Q: How can a nanobody grip a site made mostly of beta strands, where hydrophobic side chains lie among polar groups that are costly to strip of water? The protein in question is a beta/gamma crystallin from Rhodobacterales, possibly a single domain of it.

Target sequence: MKLNVKTLALVALATCAAVPASANTFLGARMAADTSDVDIISVPGPALVREVRFCVVNCAVHFGDVDVRFAIGTSQDLPVRRIVRPGNCTNWLDLRGPVRNIDEIRFRYQTIVNAGPQAIVTAHGR

Starting nanobody: QVQLVESGGGLVQPGRSLRLSCAASGYSLRFLKLAWYRQAPGKQRELVASISDDGSTKYADSVKGRFTISRDNGKNTVYLQMNSLKPEDTAVYYCNVMGLNYWGQGTQVTVSS

Folding the sequences together gives this model.
């Protein structure tokens, strides 16, 4: 007797998960320069999100702190401080307060440069 | 350097269709937002359509209902299906990762009797 339950799956009350899936916002991308230690993603239009994450393609990126500037003129420092390998992302990082309208993201980083294309950092919100 | 190479343009009569392709080399499209732009002679380059990493799309009003952007991450390729073409669609079409300022040669689309 093997049916069970994918119905369990529903119990997983994944109802919570459905809400985050409805709001994935691309905030921008930036090619990480070879020796630069700070780059900026300018975020166009209203970008109303509660969490952010950063993803990397091409080459690994060692993130330092990331400064998220809000449209109202305040900012929040996110101590990311980890290596993200190409094809991977940080966890979702919580923004303080209510839904935030992001204006700019400044990220400090180092790249592991070898003979290849530069890293690309993408920023995402939800 | 990251490269996007456009293809599929040509000369067609009004009312006909073309499908443009944009192949990426040197990197994965997996997390990227991609877009098609066009530039007619003497005009500014304009956004035609965009597709986010989650598949969400947006279109310029002048092409809504006629053009469809899509992506195939397995082939590292973005497409623009252009139906019901009009002479005002005549332009060089470029694909680009939104937020990055790299432009190739583009592909010419000419709609003329």
């Amino acid at each position: 007797m093997k049916l069970n339950v994918k119905t369990l799956a529903l119990v997983a009350l994944a109802t919570c998960a459905a809400v985050p899936a409805s709001a994935n916002t691309f905030l921008g991308a930036r090619m990480a320069a070879d020796t630069s230690d700070v780059d900026i993603i300018s975020v166009p239009g209203p970008a109303l999100v509660r969490e952010v994450r950063f993803c990397v393609v091409n080459c690994a990126v060692h993130f330092g702190d990331v400064d998220v500037r809000f449209a109202i003129g305040t900012s929040q420092d996110l101590p990311v401080r980890r290596i993200v390998r190409p094809g991977n992302c940080t966890n979702w990082l919580d923004l303080r307060g209510p839904v935030r309208n992001i204006d700019e993201i400044r990220f400090r980083y180092q790249t592991i440069v070898n003979a290849g294309p530069q890293a690309i950092v993408t920023a995402h919100g939800r | 350097q990251v490269q996007l190479v456009e293809s599929g343009g040509g000369l067609v009569q009004p009312g006909r269709s073309l499908r443009l392709s944009c192949a990426a080399s040197g990197y994965s499209l997996r997390f990227l937002k991609l877009a098609w732009y066009r530039q007619a002679p003497g005009k500014q380059r304009e956004l035609v359509a965009s597709i986010s990493d989650d598949g969400s799309t947006k279109y310029a009003d002048s092409v809504k209902g006629r053009f469809t952007i899509s992506r195939d991450n397995g082939k590292n390729t973005v497409y623009l299906q252009m139906n019901s073409l009009k002479p005002e669609d005549t332009a060089v079409y470029y694909c680009n990762v939104m937020g990055l300022n790299y432009w190739g040669q583009g592909t010419q689309v000419t709609v003329s009797s």

A: In general, it must cover the nonpolar surface closely and give buried polar groups hydrogen-bond partners. All structures and binding outcomes here are computed predictions, not measurements. Numbering is sequential along each chain, rather than by an antibody scheme.

Q: Where does the starting design sit?

A: In its CDR1, F31 rests against the target's C55, V57, G87, N88 and C89, while L32 meets target T122, K33 meets target F26, and R30 hydrogen-bonds to the backbone of target G87. In CDR3, L100 covers the target's A29, R30 and I120. Binder Y102 and framework V2 both touch target M31.

Q: Substitutions are all in the binder, each round starting from the best design so far, the incumbent. What does Y27L do in CDR1?

A: It leaves the score about level, so the starting design stays. The tyrosine only grazes target N58 and I120, whereas leucine settles against I120. Binder D53 also gains hydrogen bonds to target N24 and H124, yet these additions bring no net benefit.

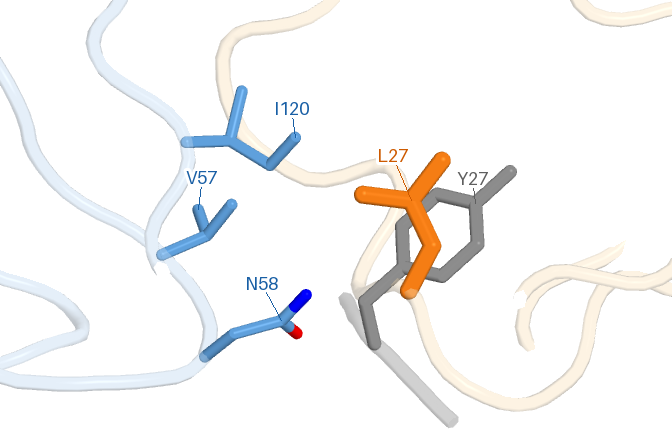
Y27L beside target V57, N58 and I120, with the old side chain gray, the new one orange and target residues blue. Only one of the repeated predictions is pictured each time, with dashes for its possible hydrogen bonds; only those that persist from model to model count as bonds in the text.

Q: And S52N, in CDR2?

A: The variant is superior by the score and becomes the incumbent. Serine has no stable partner, but the longer asparagine hydrogen-bonds to the backbone of target N24. That bond probably outweighs the contact binder F31 loses with target N88.

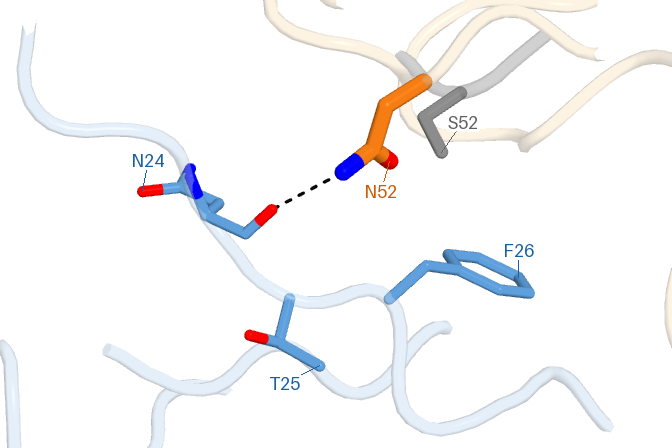
S52N with target N24, T25 and F26.

Q: What about D53P, next door?

A: It is far inferior by the score. Aspartate lies against target H124, and with proline the complex cannot be placed reliably. Proline restricts the backbone and lacks an amide hydrogen, so it may distort the loop carrying N52.

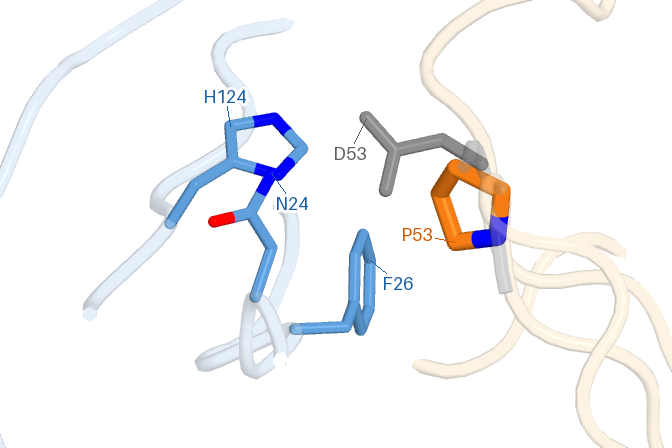
D53P near target N24, F26 and H124.

Q: How does L100D fare in CDR3?

A: By the score, it is greatly inferior. Leucine covers target A29, R30 and I120, while the aspartate variant has no dependable binding position. Despite the nearby arginine, this patch seems to need hydrocarbon, and burying a carboxylate is costly.

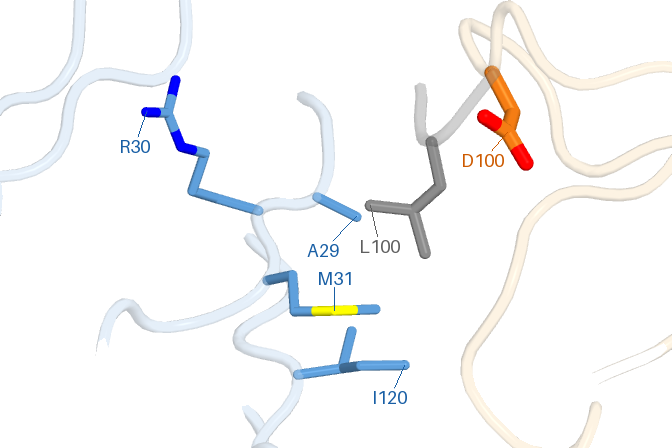
L100D overlaid on the earlier design's pose, with target A29, R30, M31 and I120.

Q: What follows from F31T, in CDR1?

A: The result is far inferior to the incumbent. The phenyl ring spans target C55, V57, G87, C89 and T122, and without it the predicted docking is uncertain. Threonine is presumably too small and polar to cover that surface.

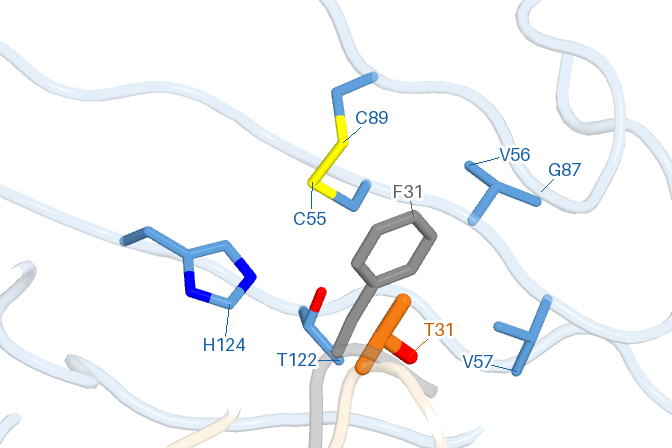
F31T superimposed on the earlier design's pose, with target C55, V56, V57, G87, C89, T122 and H124.

Q: What happens with K33M in CDR1, together with M98Q and Y102M in CDR3?

A: The trio is superior by the score, and all three are carried forward. M33 keeps lysine's contact with target F26, Q98 brushes F26 as before and now also A29, and M102 touches target M31 more lightly than tyrosine does. An uncharged side chain may suit the F26 ring better, but no substitution can be credited individually.

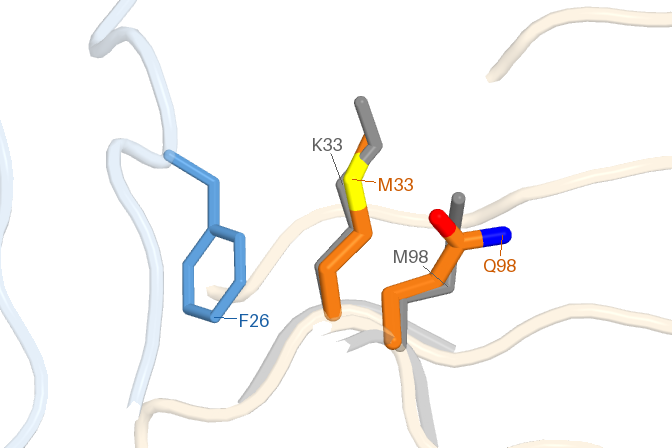
K33M and M98Q around target F26.

Q: Back in CDR2, how does N52G compare?

A: It scores as inferior, and N52 stays. Glycine loses the hydrogen bond to the target's N24 backbone and finds no replacement. With the serine result, this suggests that the asparagine's reach matters.

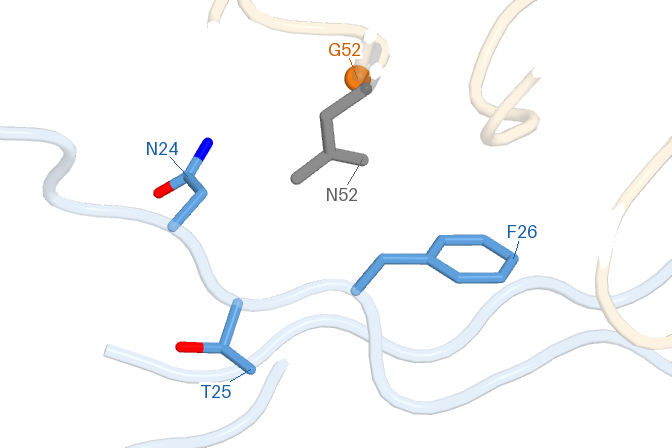
N52G alongside target N24, T25 and F26.

Q: And D54E, in the same loop?

A: The score puts it inferior to the incumbent. Aspartate hydrogen-bonds to the backbone of target N24, while glutamate leans on that residue and bonds to it differently. The charge is unchanged, so the extra methylene probably spoils the geometry.

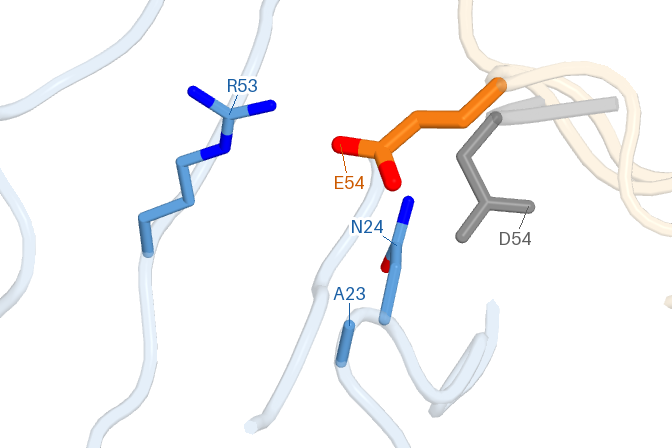
D54E with target A23, N24 and R53.

Q: What does D53L give?

A: A design far inferior by the score. Aspartate now only skims target H124, whereas leucine presses against both H124 and N24, and binder F31 loses target V56. More contact need not help: this polar corner may suit a small polar residue better than either leucine or proline.

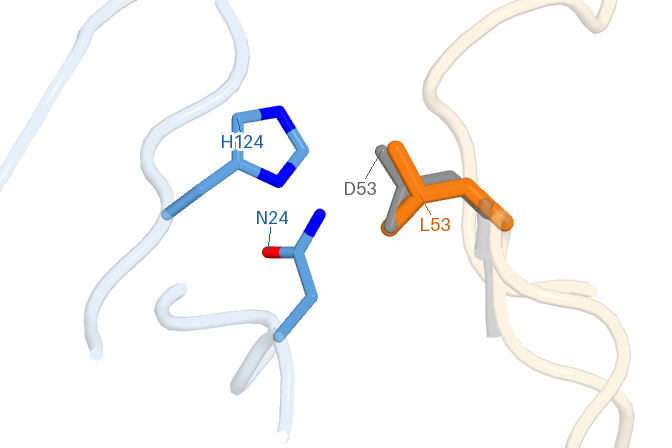
D53L beside target N24 and H124.

Q: How about G55R, also in CDR2?

A: The score is essentially unchanged, and the incumbent stands. Neither residue engages the target steadily, so the added charge probably stays in solvent.

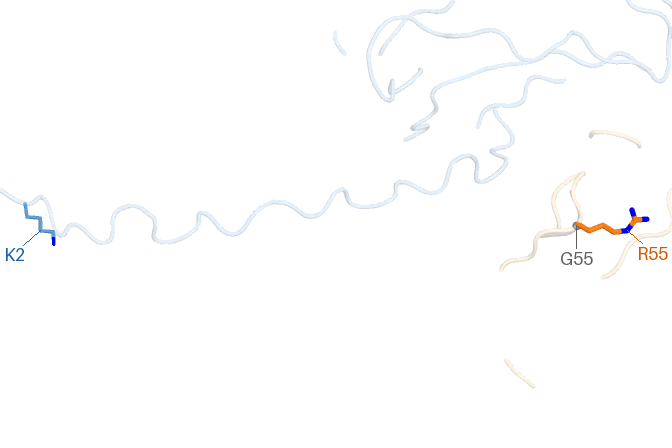
G55R shown with target K2.

Q: What is the effect of S28P, in CDR1?

A: It proves markedly inferior by the score. Serine sits against target V57, but proline only grazes N58. The binder shifts position, and its F31 loses target V56. Proline may force a loop shape that fits this surface poorly.

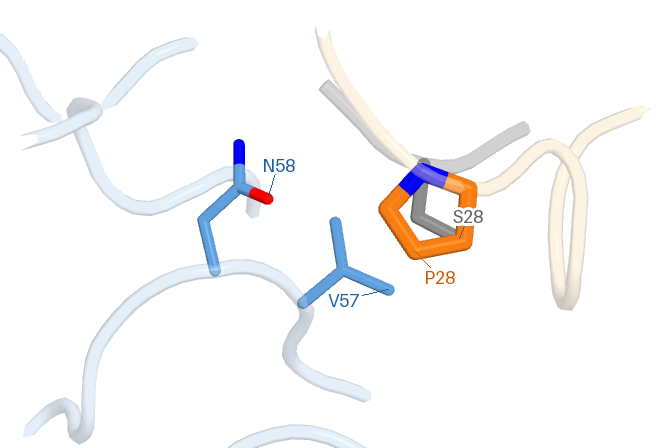
S28P near target V57 and N58.

Q: And R30L, in that loop?

A: It roughly ties, so the arginine is kept. Binder R30 by now only brushes target V57 and G87. Leucine makes firmer contact with V57, and binder F31 regains target N88, but the tie suggests that position 30 contributes little.

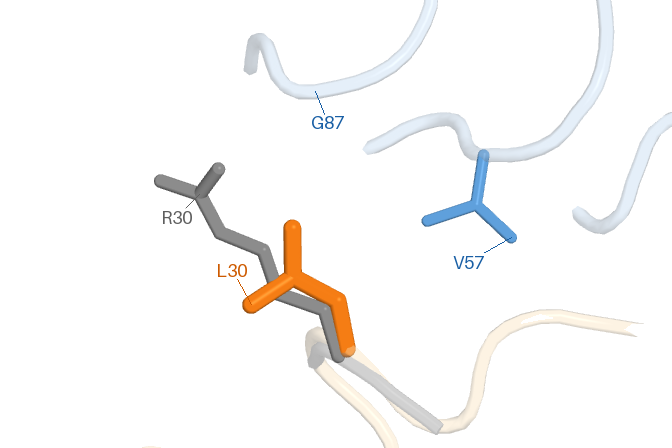
R30L with target V57 and G87.

Q: What do S28R, F31Q and L32R do together in CDR1?

A: They leave the design far inferior by the score. In the incumbent, S28 meets target V57, F31 fills the patch around C55 and C89, and L32 meets T122; the variant yields no trustworthy arrangement. Losing the ring could be enough, given F31T, but this round cannot divide the blame.

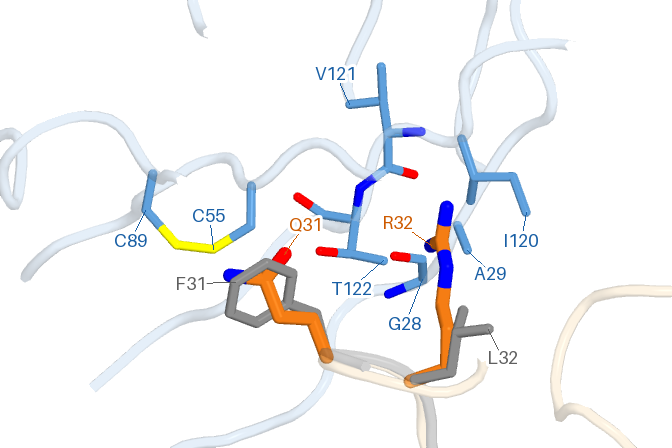
F31Q and L32R overlaid on the earlier design's pose, with target G28, A29, C55, C89, I120, V121 and T122.

Q: How does T57E turn out in CDR2?

A: It is neither superior nor inferior, and is not adopted. Threonine and glutamate both lack a lasting target contact, which probably explains the indifference.

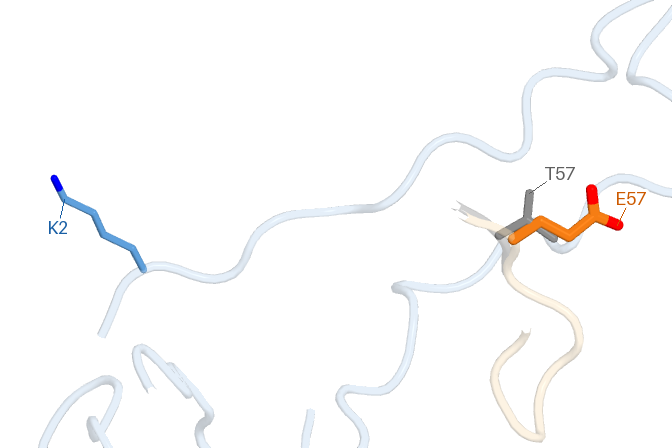
T57E shown with target K2.

Q: What about L32F in CDR1, with G99N and L100I in CDR3?

A: By the score, the combination is inferior by a wide margin. F32 adds target A29 and I120 to its contact with T122. N99 trades glycine's light touch on A29 for target F26 and G28, and binder Q98 closes on F26. I100, however, keeps only A29, losing target R30 and I120. The added bulk may displace it, though the individual effects are unresolved.

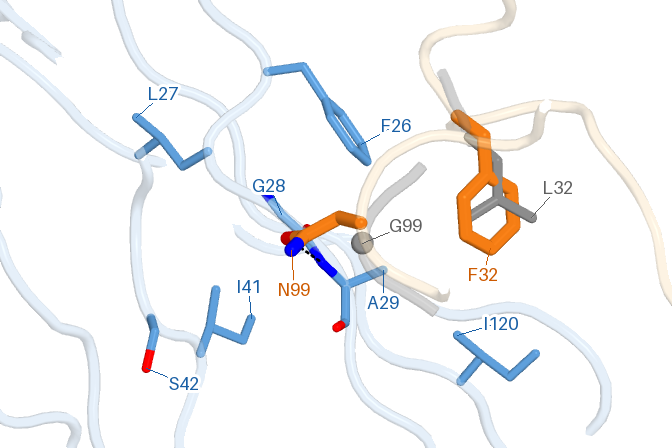
L32F and G99N among target F26, L27, G28, A29, I41, S42 and I120.

Q: And S28R alone?

A: It is inferior by the score, though less severely than the triple substitution containing it. Arginine touches target V57 just as serine does, so the contacts do not explain the drop.

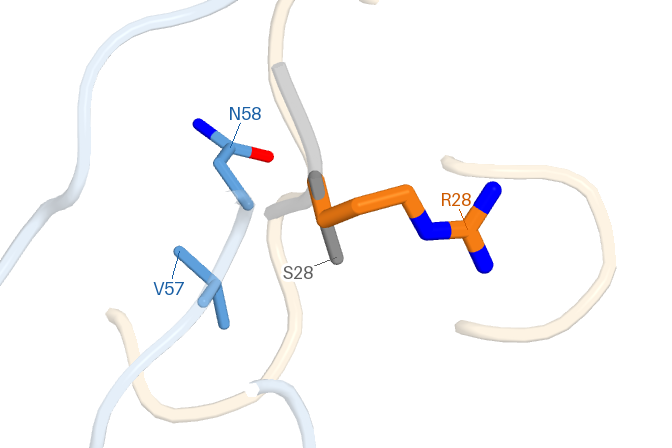
S28R beside target V57 and N58.

Q: What does L100V do in CDR3?

A: Valine comes out inferior to leucine. It retains target A29 and R30 but loses I120, and binder F31 loses target V56. Valine is hydrophobic but shorter, so reach appears to matter as well.

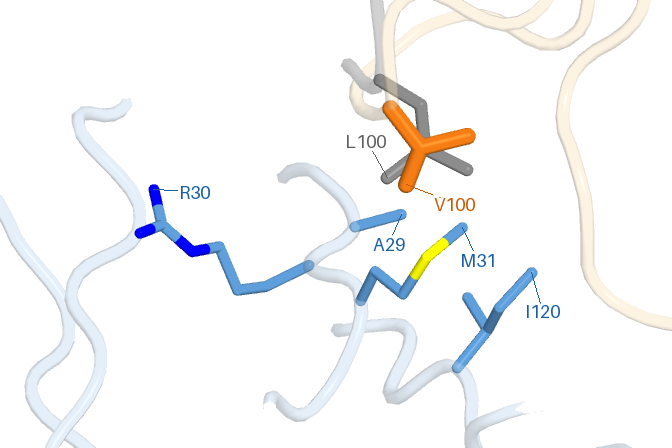
L100V with target A29, R30, M31 and I120.

Q: How does D54Q compare in CDR2?

A: The score marks it as far inferior. Glutamine touches target N24 without aspartate's hydrogen bond to its backbone, and binder F31 again loses target V56. Glutamate is equally long but keeps the charge and a hydrogen bond, which may explain its smaller loss.

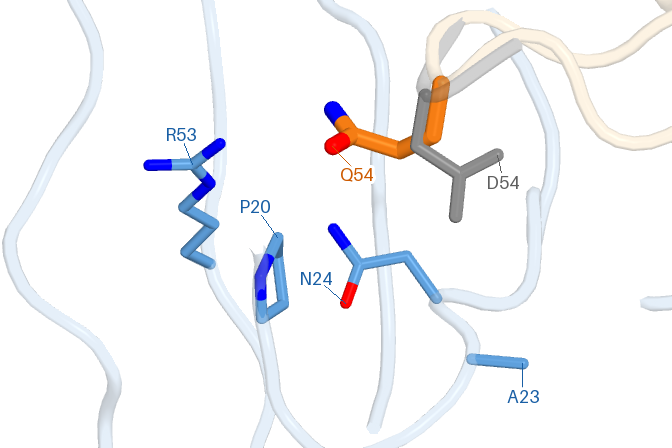
D54Q near target P20, A23, N24 and R53.

Q: And Y27T, in CDR1?

A: This variant is superior by the score and becomes the incumbent. Tyrosine's contact with target I120 gives way to a hydrogen bond from threonine to target N58, and binder F31 recovers target N88. Since leucine at 27 meets I120 without benefit, the polar pairing is the likely advantage.

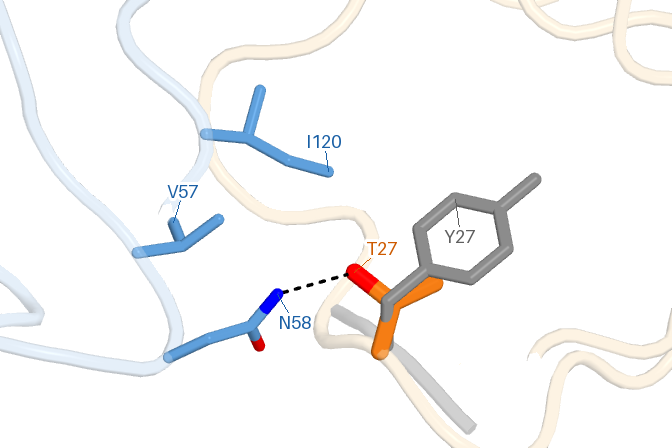
Y27T with target V57, N58 and I120.

Q: Which design is best overall?

A: The one carrying Y27T, K33M, S52N, M98Q and Y102M. It is far superior to the start by the score, and its interface is predicted with confidence.

Final sequence: QVQLVESGGGLVQPGRSLRLSCAASGTSLRFLMLAWYRQAPGKQRELVASINDDGSTKYADSVKGRFTISRDNGKNTVYLQMNSLKPEDTAVYYCNVQGLNMWGQGTQVTVSS

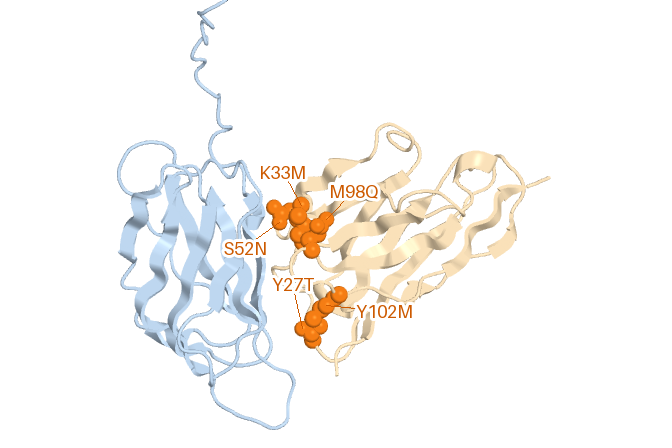
The whole final complex, with the target pale blue, the binder pale orange and side chains that differ from the start as orange spheres.

Q: What does this target want from a binder?

A: The predictions favor two hydrophobic anchors: an aromatic F31 over target C55 to V57, G87 to C89 and T122, and L100, long enough to span target A29, R30 and I120. Binder L32 and M33 support them against target T122 and F26, though neither is tested alone.

Around these, the predictions favor compact polar residues. Binder T27 and the backbone of S28 hydrogen-bond to target N58, N52 bonds to the target's N24 backbone, D53 lies against target H124, and aspartate is preferred at 54. Binder positions 30, 55 and 57 tolerate the substitutions tried. The changes to avoid are smaller or polar residues at either anchor, proline or bulky side chains at 28 and 53, glycine at 52, and a longer side chain at 54.